Client: The target is the Fe-S cluster assembly iron-binding protein IscA from Propionibacteriales, and the site lies mostly along its beta strands. The binder is a nanobody, numbered sequentially rather than by an antibody scheme.

Target: MFSQFSQGAILLALTSNAALVIQSLTNSPDLPGSAGLRITALPEDQQSLSLAVAPEPAAGDTVVEEQGARVFLEPSASSMLDQMVLDAEVDAQGSVQFFLGTQSGGPSPSDDGAPA

Starting nanobody: QVQLVESGGGLVQPGGSLRLSCAASGFTFSGYDDTWVRQAPGKGPEWIAVIDPWGIILRTDSTKGRFTISRDNAKNTLYLQMTSLKPEDTALYYCAKVDIYDPENLYRGPGTQVTVSS

This is the structural model for those sequences.
Amino acid sequence: MFSQFSQGAILLALTSNAALVIQSLTNSPDLPGSAGLRITALPEDQQSLSLAVAPEPAAGDTVVEEQGARVFLEPSASSMLDQMVLDAEVDAQGSVQFFLGTQSGGPSPSDDGAPA
Amino acid sequence: QVQLVESGGGLVQPGGSLRLSCAASGFTFSGYDDTWVRQAPGKGPEWIAVIDPWGIILRTDSTKGRFTISRDNAKNTLYLQMTSLKPEDTALYYCAKVDIYDPENLYRGPGTQVTVSS
């Protein structure tokens, strides 16, 4: 039976381009099939996140699996990226660039009033 | 109508520091993802970091925290603070802006050269 609440939790979303790029980075023959892009937060830095390819999620990570791409979010990173979209482009020189956007409809989770 | 111009590059000794700037003009709001990318001689471009309109930073692990992206919206200027520079950091560094509401709308500057040599 199809549920009328087919929208999932408000987690980081991936564009089609990001999913393809993440697949290409993580589906190397030198990596296990469980590999993904891991996003971690720095405890001392406000709002700074680091991206690295990882062979598997760490304990406590949230796993986002969309369009064949795996993203592992450390708990702090998951909170910070709630309602966001990860996008990627490959530029004319073949370099991957990552970008952030927003899924519509959610307020920014902030009480500091950071301006846009 | 929009323009990005990088500055602050130059010759620096290993272990040194530089602050790169990217001055933006023609932008009417701050709804852009701002990025730094570098290209070393004979290599493909390497993405360094992005800062989104709300101040969330994604960065590559490959620079091991030596590079810090920041932005001054009042001056319409993006920065890259580089520390503990190594010869491997020698590259053309350039900034880019992507409209988060229209990602086909990407702007890129010409870059500033950083050379790390003793």
């Amino acid at each position: 039976m199809f549920s009328q609440f087919s929208q999932g939790a408000i987690l980081l979303a991936l564009t089609s381009n990001a999913a393809l790029v993440i697949q290409s980075l993580t589906n190397s023959p030198d990596l296990p099939g469980s590999a993904g892009l891991r996003i971690t937060a720095l405890p001392e830095d406000q709002q700074s996140l680091s991206l690295a390819v990882a062979p598997e999620p760490a304990a406590g990570d949230t796993v986002v699996e969309e369009q064949g791409a795996r993203v592992f979010l450390e708990p702090s990173a998951s909170s910070m990226l709630d309602q966001m979209v990860l996008d990627a482009e490959v530029d004319a020189q073949g370099s991957v660039q990552f970008f952030l956007g927003t899924q519509s409809g959610g307020p920014s989770p902030s009480d500091d009033g950071a301006p846009a | 109508q929009v323009q990005l111009v990088e500055s602050g590059g130059g010759l620096v000794q290993p272990g040194g520091s530089l602050r790169l700037s990217c001055a933006a003009s023609g932008f009417t709001f701050s709804g852009y993802d701002d990025t730094w990318v570098r290209q070393a001689p004979g290599k493909g471009p390497e993405w360094i970091a992005v800062i989104d309109p709300w101040g969330i930073i994604l960065r590559t692990d490959s620079t091991k925290g030596r590079f810090t992206i920041s932005r001054d919206n009042a001056k319409n200027t993006l920065y890259l603070q580089m520390t503990s520079l190594k010869p491997e950091d020698t590259a053309l560094y350039y900034c880019a802006k992507v409209d988060i509401y229209d990602p086909e709308n990407l702007y890129r500057g010409p870059g500033t050269q950083v050379t790390v040599s003793s």

Consultant: All structures here are models, and all outcomes are predictions from them rather than measurements. Binder residues I57, R59 and D61 pair backbone to backbone with target Q47, L49 and L51. Other CDR and framework residues cover target Q97 through L100.

Client: What happens with L58I? This CDR2 leucine rests against target L49, L51 and L100.

Consultant: The mutant is expected to be a much weaker binder than the start, which stays the running best. No reliable pose emerges. Branching next to the backbone may fit poorly among those leucines.

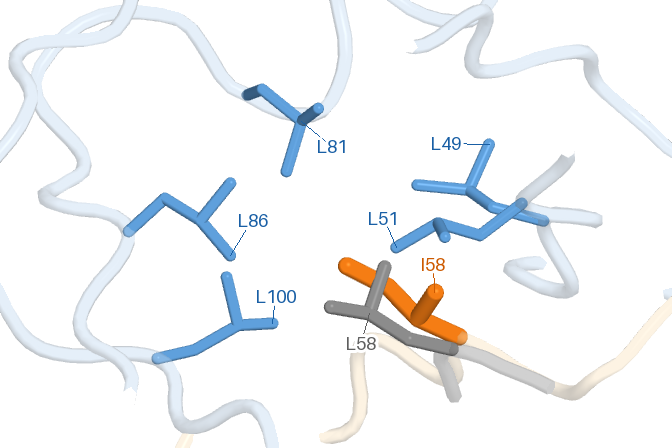
L58I near target L49, L51 and L100, with the old side chain gray, the new one orange and target residues blue. Throughout, dashed lines are the polar contacts of just the one model drawn; some don't hold up in repeat predictions, and the text doesn't count them.

Client: And W54D, replacing a CDR2 tryptophan that contacts target M84 and T102?

Consultant: That is expected to be a stronger binder, and it becomes the running best. D54 makes a backbone hydrogen bond to target Q47, binder D61 bonds to target S50, and binder R108 forms a salt bridge with target D91. Removing the bulky ring may let the nanobody settle better.

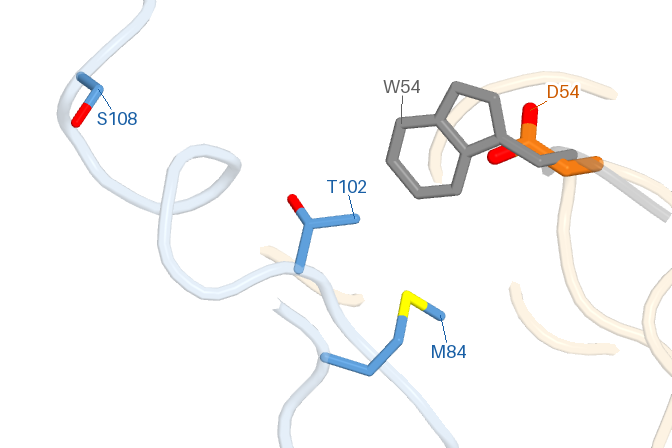
W54D with target M84, T102 and S108.

Client: What about D33W with L58M? In CDR1, D33 touches target F99 and hydrogen-bonds to the L100 backbone, while L58 sits among the target leucines.

Consultant: Expect a weaker binder than the running best. W33 keeps both contacts and M58 additionally reaches target L86, F98 and F99, but binder R108 loses its links to target D91 and Q93. Those losses may matter, though neither replacement can be blamed alone.

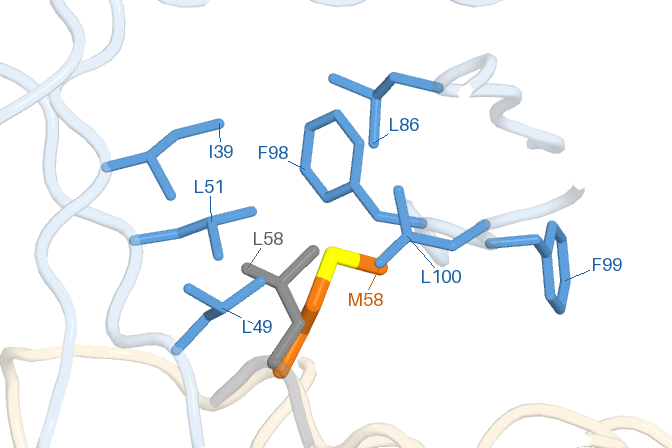
L58M among target L49, L51, L86, F98, F99 and L100.

Client: How does E104D fare? This CDR3 glutamate only grazes target E89.

Consultant: It is expected to be a comparable binder, so the running best stands. D104 lies near the like-charged E89, and binder D52 gains contact with target L100. Shortening a peripheral acid probably changes little.

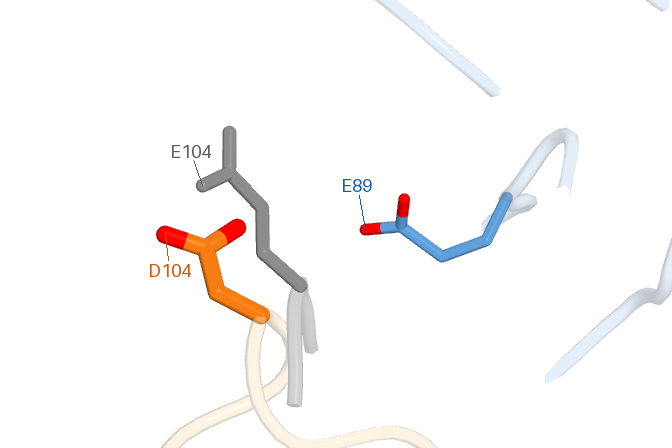
E104D beside target E89.

Client: And L106Y, where the CDR3 leucine brushes target Q97?

Consultant: A stronger binder is expected, so L106Y joins W54D in the running best. Y106 has no stable target contact, but the pose shifts. Framework P45 gains contacts with target D91, Q93 and S95, while binder T35 and V37 release target Q97 and binder D61 loses its bond to target S50. The contacts do not clearly explain the gain.

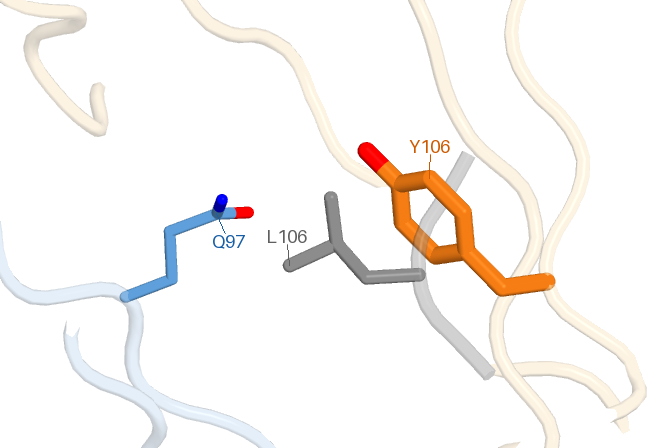
L106Y beside target Q97.

Client: Consider D52L with I57T, both in CDR2. D52 lightly touches target M84 and L100; I57 pairs with the target backbone at Q47 and L49 and rests on S48.

Consultant: This pair is expected to make a far weaker binder, and it is dropped. There is no dependable pose. Disturbed strand pairing is one possibility, but the two effects cannot be separated.

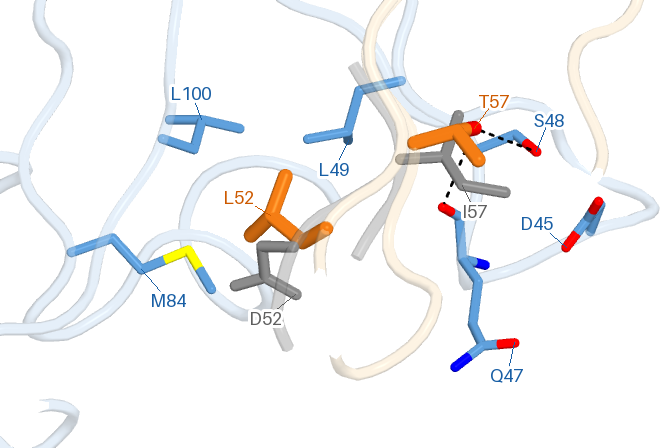
I57T and D52L with target Q47, S48, L49, M84 and L100.

Client: What of V50N with R59V, also in CDR2? V50 contacts target F99. R59 lies against target L42, forms a salt bridge with E44 and pairs with the L49 and L51 backbone.

Consultant: The running best holds, as this is expected to be a weaker binder. N50 still meets F99. V59 keeps the pairing and touches target S50, but gives up L42 and E44, and binder D61 loses its backbone bond to L51. That edge of the interface may be loosened.

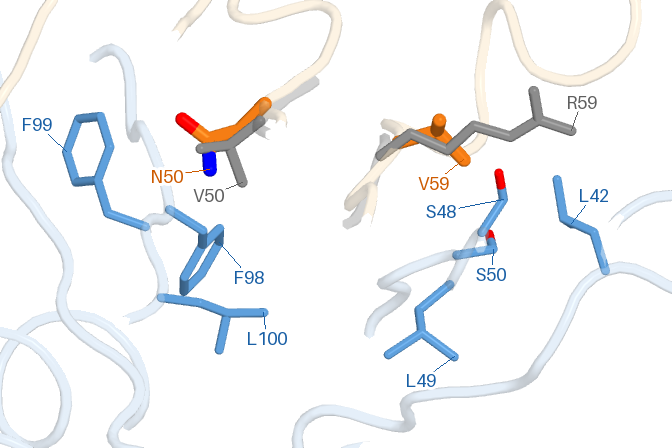
R59V and V50N with target L42, L49, S50 and F99.

Client: And T28N with G55Y? T28 in CDR1 barely reaches target D112, and G55 in CDR2 skims target Q47.

Consultant: A much weaker binder is expected, so neither is kept. N28 has no lasting contact, Y55 still only skims Q47, and binder I56 leaves target M84. These small changes do not account for so large a drop.

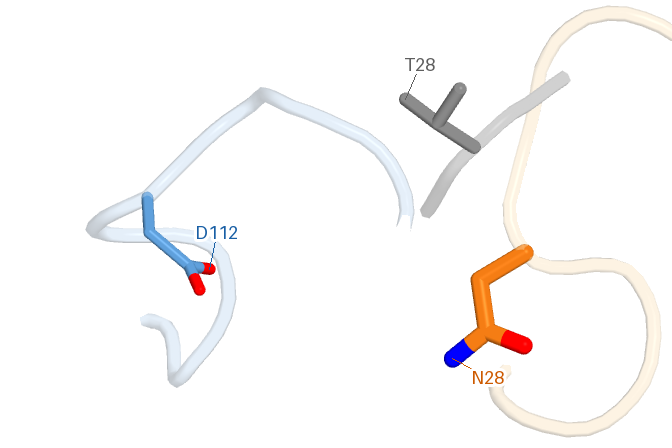
T28N near target D112.

Client: Suppose we take V50T with G55D, where the valine meets target F99 and the glycine grazes target Q47?

Consultant: This mutant is expected to be a stronger binder, and both replacements enter the running best. T50 keeps F99 and hydrogen-bonds to the target F98 backbone. Binder L58 gains target F98 and F99 and binder V37 regains Q97, though binder P45 and I100 lose some contacts. D55 hardly touches Q47. Threonine plausibly helps by adding a hydroxyl to a valine-like shape, but its share is not isolated.

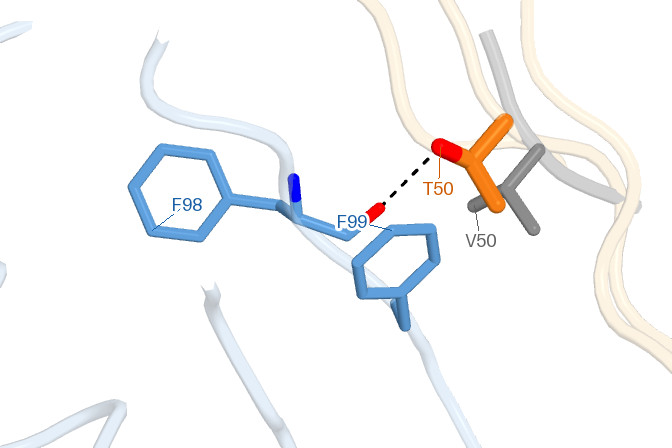
V50T with target F98 and F99.

Client: How about I56R with Y101Q? I56 in CDR2 touches target L100. Y101 in CDR3 bonds to the target T102 backbone and lies over G105 and G106.

Consultant: Compared with the running best, it is expected to be a far weaker binder. R56 touches target M84 and L100, but Q101 makes no steady contact. Binder D33 and Y106 also lose hydrogen bonds to target L100 and Q97, respectively. Losing the tyrosine and putting charge beside hydrophobic residues could both contribute.

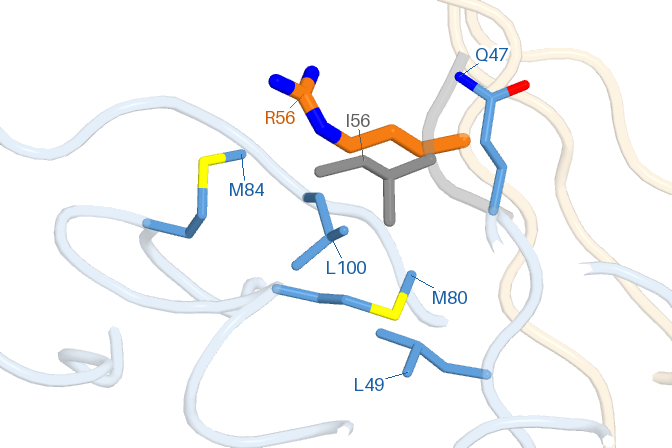
I56R with target M80, M84 and L100.

Client: What does D33S do alone? The aspartate holds target F99 and the L100 backbone.

Consultant: It is expected to give a weaker binder and is not kept. S33 scarcely reaches F99 and lacks the hydrogen bond. Binder D52 also leaves target L100, and binder Y101 loses its bond to T102. Serine is probably too short.

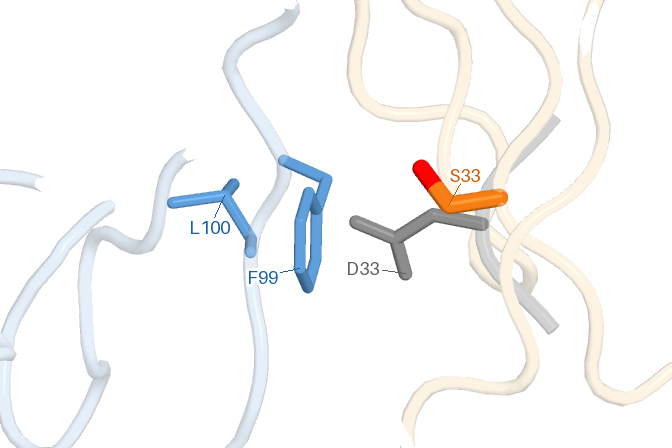
D33S with target F99 and L100.

Client: And L58W? The leucine now nestles among target L49, L51, F98, F99 and L100.

Consultant: A far weaker binder is expected, so leucine stays. No trustworthy pose is available, but tryptophan is likely too large for this hydrophobic pocket.

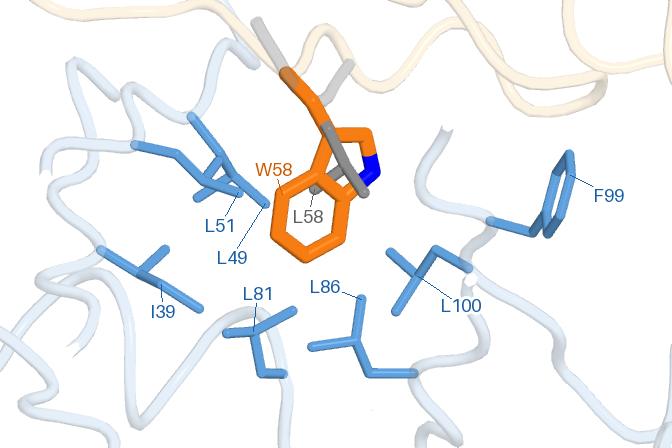
L58W among target L49, L51, F99 and L100.

Client: What if D33F puts a ring where the aspartate meets target F99 and the L100 backbone?

Consultant: Expect a much weaker binder than the running best. F33 touches F99, but the L100 bond disappears, as does the bond from binder Y101 to target T102. Binder T50 and D52 lose contacts too. Hydrophobic contact apparently cannot replace the polar link.

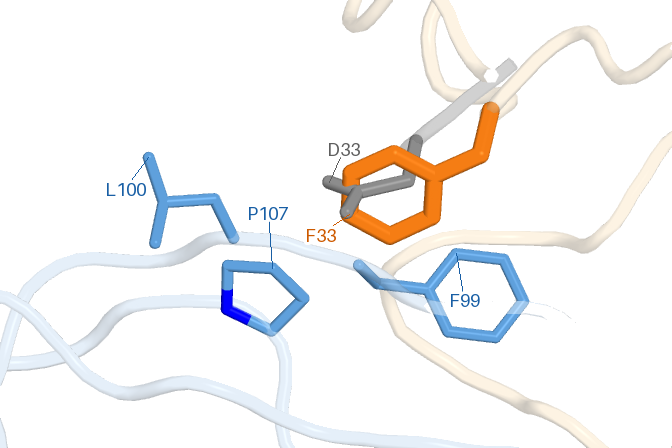
D33F with target F99, L100 and P107.

Client: How does I57W do? The isoleucine pairs with target Q47 and L49 and leans on S48.

Consultant: That mutant is expected to be a much weaker binder, leaving the running best unchanged. It yields no convincing pose. Although the pairing uses backbone atoms, it may depend on a side chain of suitable shape.

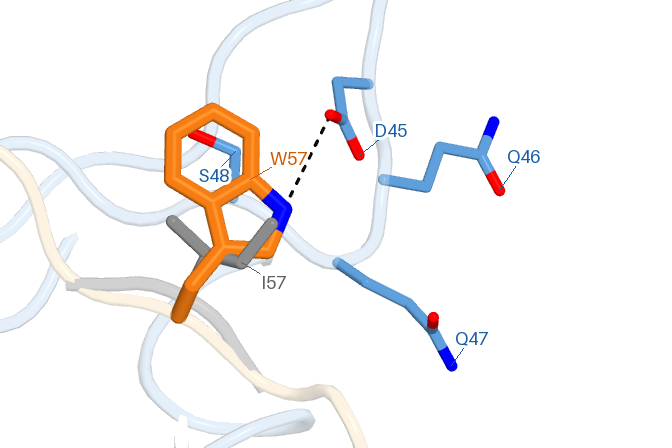
I57W near target D45, Q46, Q47 and S48.

Client: And Y101H, replacing the tyrosine that engages target T102, G105 and G106?

Consultant: Histidine is expected to make a weaker binder, so tyrosine remains. H101 only brushes T102, and binder R108 loses its bond to target Q93, although binder I100 gains target G101. The smaller ring probably lacks the reach.

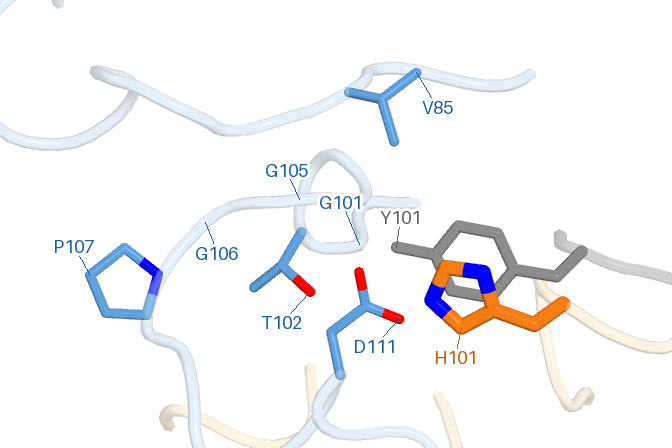
Y101H with target G101, T102, G105 and G106.

Client: What about D33M, at the aspartate contacting target F99 and the L100 backbone?

Consultant: It is expected to be a far weaker binder than the running best. M33 rests on F99 without bonding to L100, binder D52 loses L100, and binder Y101 loses its T102 bond. This again suggests the position needs a hydrogen-bonding side chain.

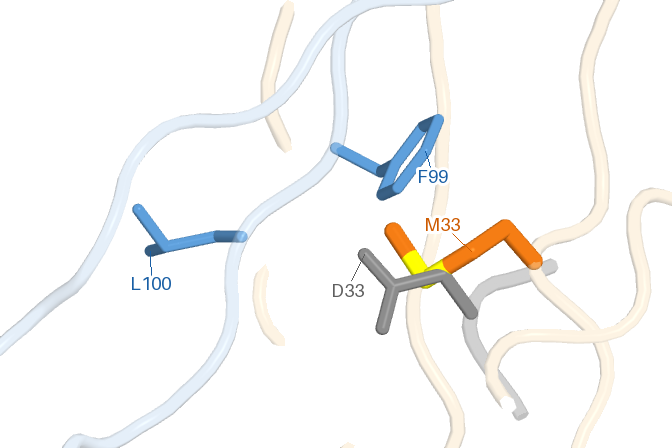
D33M with target F99 and L100.

Client: And T35H with Y101L? T35 in CDR1 touches target F99, while Y101 engages target T102, G105 and G106.

Consultant: Together they are expected to give a much weaker binder, and neither is kept. H35 contacts target Q97 and F99, but L101 has no stable partner and binder D52 leaves target L100. Losing tyrosine is a likely cause, though H35 may contribute.

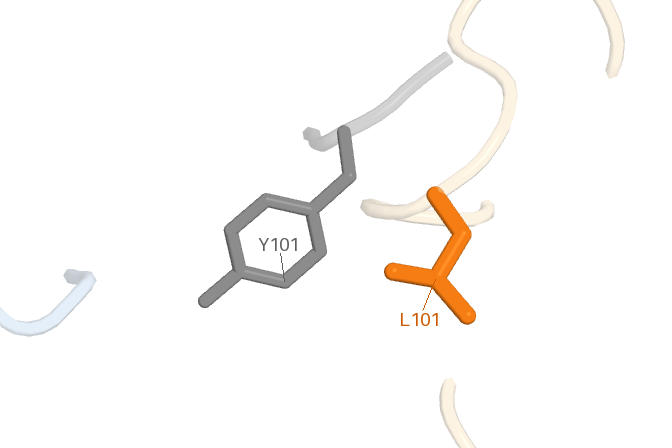
Y101L, with the old binder laid onto the new pose and no target residue close enough to draw.

Client: Which design is best overall?

Consultant: The one carrying V50T, W54D, G55D and L106Y. It is expected to be a much stronger binder than the start, with moderate confidence in its modeled interface.

Its sequence: QVQLVESGGGLVQPGGSLRLSCAASGFTFSGYDDTWVRQAPGKGPEWIATIDPDDIILRTDSTKGRFTISRDNAKNTLYLQMTSLKPEDTALYYCAKVDIYDPENYYRGPGTQVTVSS

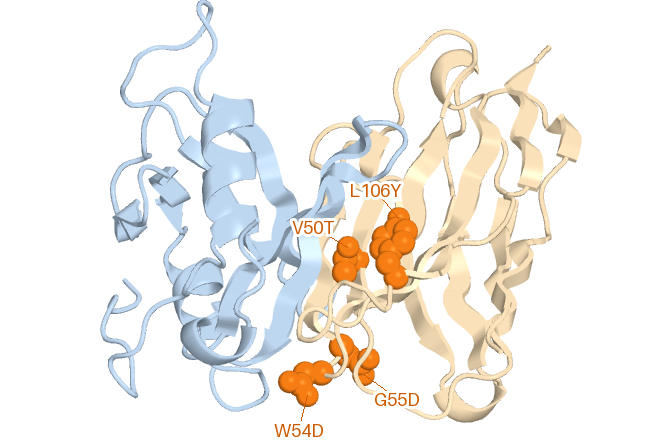
The whole final complex, with the target pale blue, the binder pale orange and side chains that differ from the start as orange spheres.

Client: What does this target want from a binder?

Consultant: The predictions favor backbone pairing from binder I57, R59 and D61 to target Q47, L49 and L51, with leucine at binder 58 filling the neighboring hydrophobic pocket and framework W47 against target L51, Q97 and F98. They also favor polar groups that reach the target backbone: aspartate at binder 33 for L100, tyrosine at 101 for T102, and threonine at 50 for F98, the last seen only alongside D55. Aspartate is preferred to tryptophan at 54, and tyrosine to leucine at 106, where it bonds to target Q97 in the final model.

They argue against isoleucine or tryptophan at binder 58, tryptophan at 57, shorter or hydrophobic side chains at 33, and smaller substitutes for tyrosine at 101.